# Fitting a Minibinder to a Phage Tail Protein

A phenylalanine on one strand of this phage tail protein offers a binder a broad aromatic surface to lean on. Hydrophobic strands run alongside it, and an arginine sits in a nearby loop.

The target sequence: MAYWVSSQIDSFAGKINQGWFDIPNGWTTDSFGVVSFRNNAANGHGGDSELYLHGFVVSGSHMGYDYGYSHSCVCPRNAPITVSSAQGIGWLRYRRLGS

The starting design, a helical minibinder of 80 residues: NPGKKKLNKKELREVTEEVVKAAREGKATPRELAKKLREKLVDDSAVMVLMLAAAQSAKDGKRELHHEFKRLLEETVLEQ

Backbone model:
Amino acid sequence: MAYWVSSQIDSFAGKINQGWFDIPNGWTTDSFGVVSFRNNAANGHGGDSELYLHGFVVSGSHMGYDYGYSHSCVCPRNAPITVSSAQGIGWLRYRRLGS
Amino acid sequence: NPGKKKLNKKELREVTEEVVKAAREGKATPRELAKKLREKLVDDSAVMVLMLAAAQSAKDGKRELHHEFKRLLEETVLEQ
Repeated sequence: MAYWVSSQIDSFAGKINQGWFDIPNGWTTDSFGVVSFRNNAANGHGGDSELYLHGFVVSGSHMGYDYGYSHSCVCPRNAPITVSSAQGIGWLRYRRLGS
Repeated sequence: NPGKKKLNKKELREVTEEVVKAAREGKATPRELAKKLREKLVDDSAVMVLMLAAAQSAKDGKRELHHEFKRLLEETVLEQ
């Protein structure tokens, strides 16, 4: 329950596709849920990445070149999810909580 | 949700600032603040304030407050 919060969310993102589905940048939530975002930092291309809910930054990383960072957050309903990433998106996924 | 307020973006920022300040100054515990938010705000606004409070607390280097707001956020979402 509480243990899938930020560190547990990273573990869930590593367990690919267990109730997670891909969302486009700018997708608006339709339920309470968890977003998982990782920048595309492979092969010498990393950089800054930020996760926004409803236009507010809720997770940010200013990693150096060649680094990737995973972001996650519990989300309210009806909240646009946007991301910024210098090298593009590694993944951007959502998992709904409750009904 | 009669009697509960939905916050706009400006109000979300203002309420979040008040919540973080009160917790940081020890004027109320995060649990007391979460209870008040849930009593006064529609669920989506309360959840957003708690998430923003957790994010701001982490940004401020207030590790314990970050964890407390995050835990209360999760409790609030899961009780729905």

At the start, binder K9, L12 and R13 in helix 1 gather around that phenylalanine, target F56. Helix 3 lies across the strands and reaches target R77, while helix 4 meets target F32 and V74. All structures and binding changes here come from computer prediction, not from experiment.

Each design applies substitutions to the template, meaning the best binder so far.

## 1. M51V and V77A

What happens when M51V in helix 3 and V77A in helix 4 shrink two hydrophobic side chains? Predicted affinity increases greatly, and this design becomes the template. Binder position 51 lets go of target L53 but keeps V58 and C73, while position 77 leaves target V74 but keeps F32. The binder shifts, bringing its D44 against target P76. Smaller side chains may let the helices settle more snugly, though neither substitution can be credited alone.

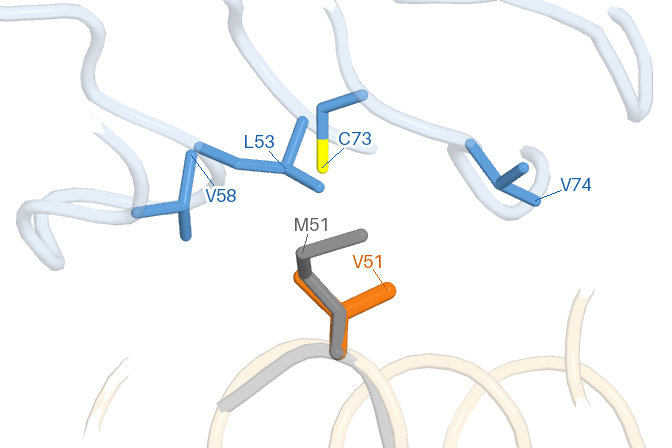
M51V near target L53, V58, C73 and V74 (blue), with the old side chain (gray) overlaid on the pose of the new one (orange). Throughout, dashed lines are the polar contacts of just the one model drawn; the discussion ignores those that don't recur across predictions.

## 2. D44M and L52V

How does helix 3 respond to D44M and L52V? The design comes out far behind in the prediction. In the template, D44 forms a salt bridge with target R77 and a hydrogen bond to its backbone, while binder L52 rests on target F56. The variant cannot be placed reliably, perhaps because methionine makes neither polar bond and valine has less reach than leucine.

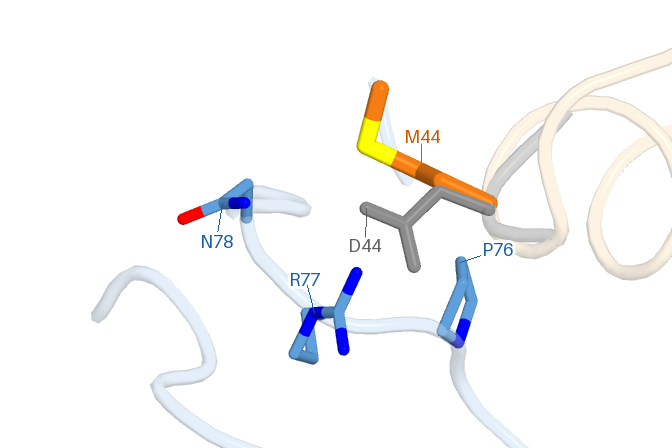
D44M, overlaid on the template pose, beside target P76, R77 and N78.

## 3. R63K

Does R63K, exchanging positive residues in helix 4, matter? Predicted affinity stays about level, so the template is kept. Arginine lies against target Y65, whereas lysine finds no lasting partner. The binder also moves so that its A77 meets target V74, which may offset the loss.

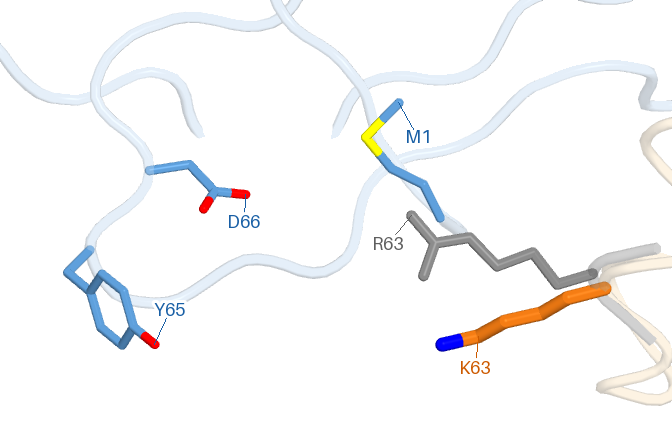
R63K with target M1, Y65 and D66.

## 4. H66N and E75D

What about H66N and E75D, both in helix 4? Together they are predicted to weaken binding sharply. H66 only grazes target Y67, as E75 does target A2, yet the variant has no dependable bound arrangement. Such light contacts do not explain the result.

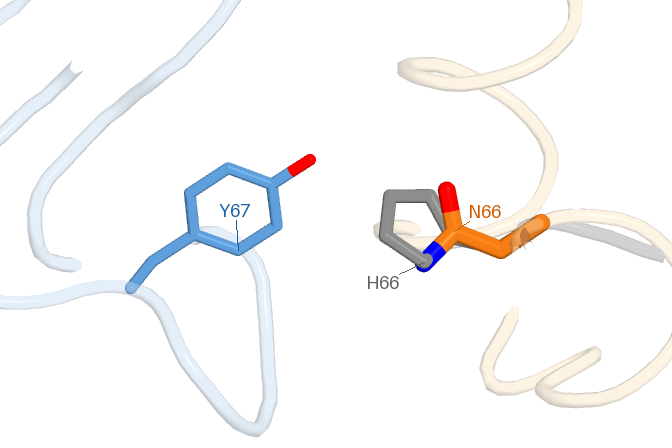
H66N, overlaid on the template pose, near target Y67.

## 5. A55E

What does A55E do by adding a charge to helix 3? Predicted affinity decreases. Glutamate touches target V58 just as alanine does, so the cost probably lies in holding a larger, charged group against a hydrophobic strand.

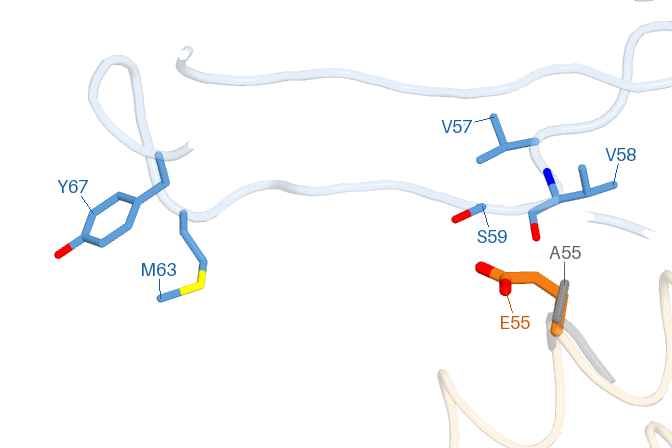
A55E among target V57, V58, S59, M63 and Y67.

## 6. A77V and E79S

How do A77V and E79S fare at the end of helix 4? By the model, this design is much less likely to bind. The binder repositions, and the restored valine touches target V74 instead of F32. Position 79 has no stable contact either way. Extra bulk at 77 is a plausible cause, consistent with design 1, but E79S may contribute.

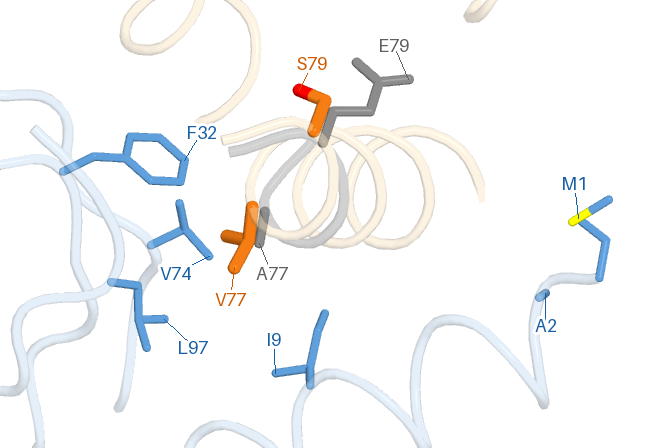
A77V and E79S with target residues including F32, V74 and L97.

## 7. K9L and M48I

What follows from K9L in helix 1 and M48I in helix 3? The pair is predicted to diminish binding greatly. In the template, K9 leans on target F56, and M48 spans target L53, H54 and P76. The variant's placement is uncertain. Branched isoleucine may fit poorly where flexible methionine lies, although losing the lysine could also matter.

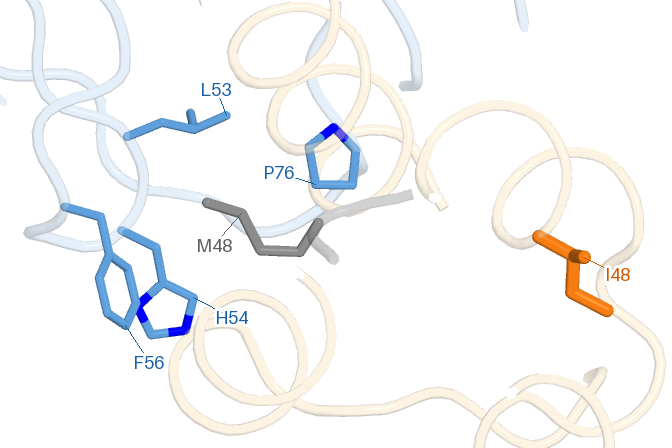
M48I, overlaid on the template pose, with target L53, H54, F56 and P76.

## 8. R71M and L78Y

Do R71M and L78Y in helix 4 make a difference? They put the design far behind in the prediction. R71 has no regular target partner, and L78 merely brushes target V5 and I9. No convincing complex emerges afterward, and these sparse contacts leave the reason open.

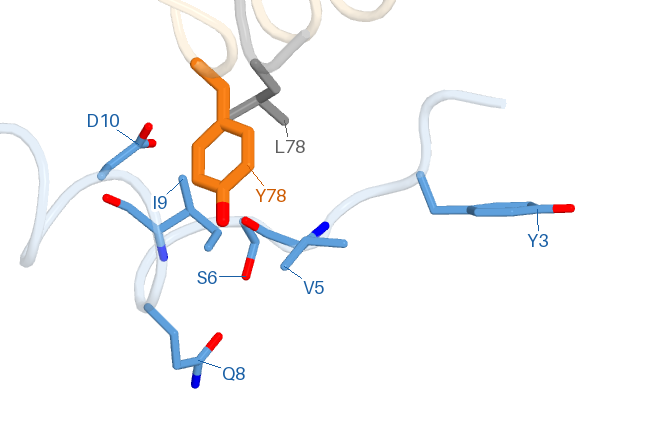
L78Y, overlaid on the template pose, near target residues including V5, S6 and I9.

## 9. M48S

What does M48S do on its own? Predicted affinity decreases steeply, and the model cannot settle on a bound position. Small, polar serine presumably cannot cover target L53, H54 and P76 as methionine does. With no accompanying substitution, the loss traces directly to binder position 48.

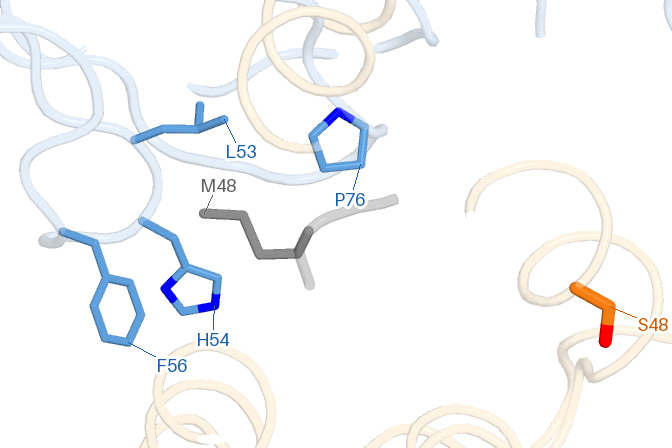
M48S, overlaid on the template pose, facing target L53, H54, F56 and P76.

## 10. D44N and M48K

Suppose D44N and M48K alter charge while roughly preserving size: what then? The design is far less likely to bind, by the model, and its docking is unresolved. Asparagine cannot keep aspartate's salt bridge to target R77, and lysine would bring charge to methionine's place between target L53 and P76. Either could be responsible.

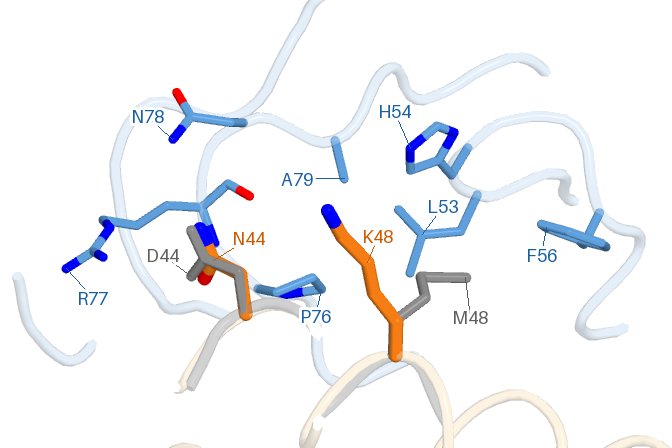
D44N and M48K, overlaid on the template pose, with target residues including L53, H54, P76 and R77.

## 11. E39R and R63K

What if R63K returns alongside E39R in helix 2? This design comes out ahead in the prediction, and both substitutions enter the template. Position 39 makes no sustained target contact before or after. K63 retains arginine's contact with target Y65, and binder K9 gains a hydrogen bond to the backbone of target H54. Since R63K alone changes little, E39R seems to help indirectly, by itself or in combination.

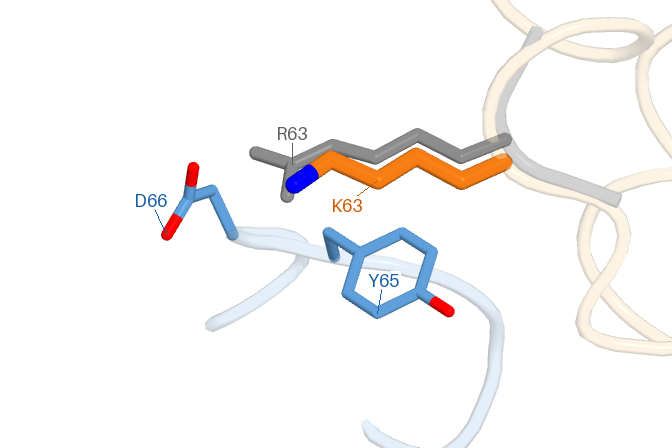
R63K beside target Y65 and D66.

## 12. L73A

What comes of trimming helix 4 with L73A? The substitution is predicted to strengthen binding and is carried forward. Leucine presses on target V74, which alanine hardly reaches, but binder E74 now lies against that valine. Removing bulk may make room for this neighbour to approach.

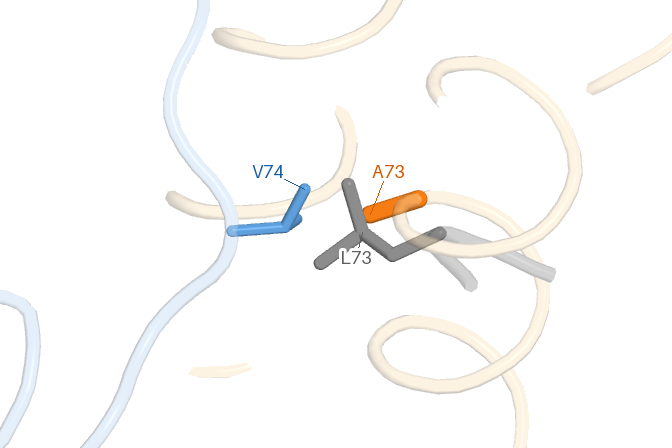
L73A next to target V74.

## 13. K59G and E74R

Where do K59G in helix 3 and E74R in helix 4 lead? They are predicted to diminish binding. Glycine gives up lysine's contact with target M63, while arginine stays on target V74 and binder A77 picks up target F32. The lost contact, glycine's tendency to loosen helices, or the reversed charge could each account for the decline.

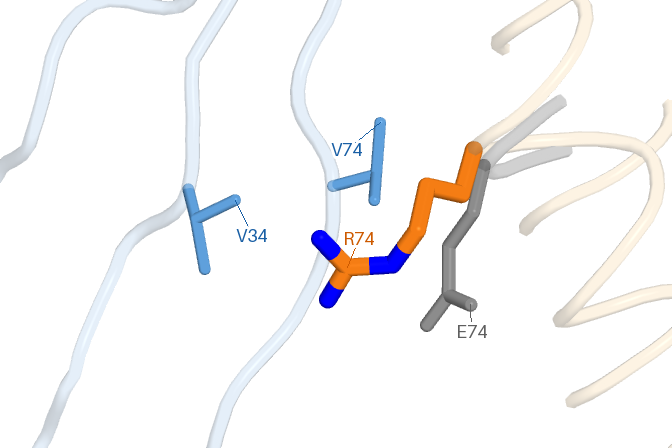
E74R with target V34 and V74.

## 14. L52F and E74A

How does enlarging one side chain with L52F combine with shortening another through E74A? The design falls behind in the prediction. F52 keeps target F56 and adds V58, and binder A77 gains target F32. However, binder L12 loses target F56, and A74 only skims the target valine that glutamate rests on. The new ring may crowd helix 1, though its effect is not isolated.

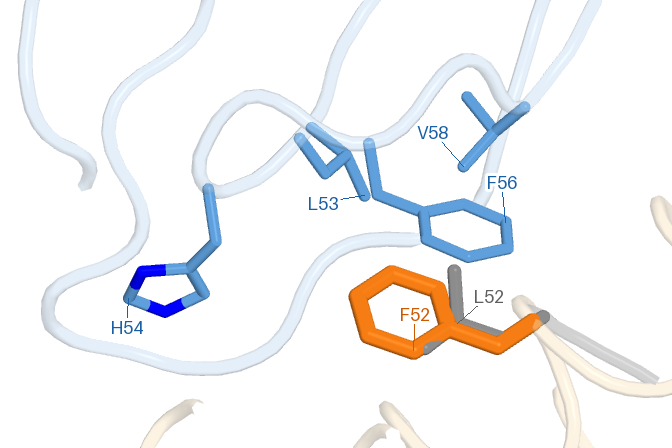
L52F among target L53, H54, F56 and V58.

## 15. L52E and A55F

What do L52E and A55F, a turn apart in helix 3, bring? They are predicted to weaken binding severely. The template sets L52 on target F56 and A55 on target V58, but the variant yields no trustworthy placement. A charge facing the target's ring and a bulky group in alanine's space are both plausible mismatches.

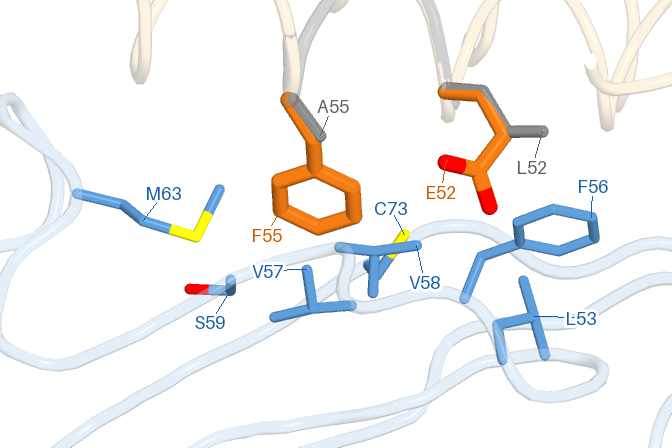
A55F and L52E, overlaid on the template pose, with target residues including F56 and V58.

## 16. L12T and D44V

What is the effect of L12T in helix 1 with D44V in helix 3? Predicted affinity decreases by a wide margin. T12 still touches target F56, and V44 still meets target F32, P76 and R77, but the salt bridge and hydrogen bond from position 44 disappear. Binder K9 also stops resting on target H54, and binder V47 leaves target P76.

Binder D43 takes up a salt bridge to target R77 and touches F32, while binder M48 reaches target F56. These gains apparently cannot compensate, though L12T may share responsibility.

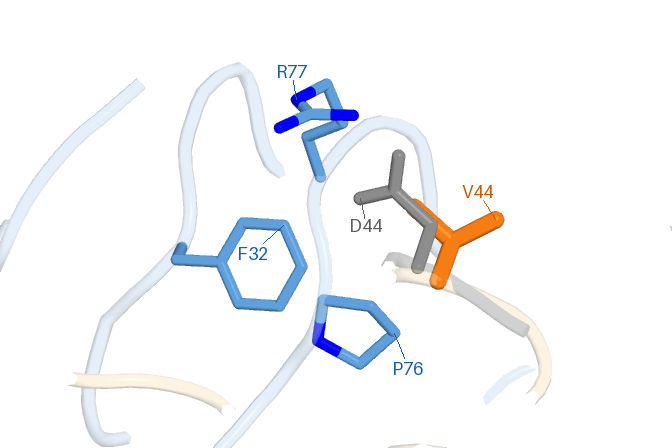
D44V beside target F32, P76 and R77.

## What this target asks of a binder

The best overall is design 12, which carries E39R, M51V, R63K, L73A and V77A. It comes out far ahead of the start in the prediction, with a confidently modelled interface.

Its sequence: NPGKKKLNKKELREVTEEVVKAAREGKATPRELAKKLRRKLVDDSAVMVLVLAAAQSAKDGKKELHHEFKRLAEETALEQ

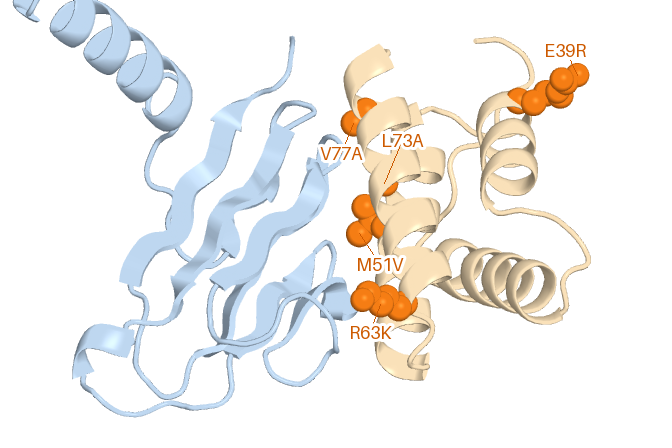
The whole final complex, with the target pale blue, the binder pale orange and side chains that differ from the start as orange spheres.

The predictions favor a hydrophobic face on helix 3. The clearest cases are methionine at binder position 48, covering target L53, H54 and P76, and small, uncharged alanine at 55, against target V58. Paired substitutions also support compact valine at 51, leucine at 52 on target F56, and aspartate at 44, which engages both the charge and the backbone of target R77.

Around this core, binder K9 and L12 flank target F56, and binder K59 meets target M63. Helix 4 does best with small alanines at 73 and probably 77. Its K63 and H66 lie on target Y65, its K70 forms a salt bridge with target D66, and its E74 covers target V74.

The predictions argue against putting charge on the hydrophobic face, replacing binder D44 or M48, or adding bulky rings at 52 and 55, though much of that evidence comes from pairs. They also suggest caution at the edges of helix 4, where changing residues with little target contact can sharply lower predicted affinity.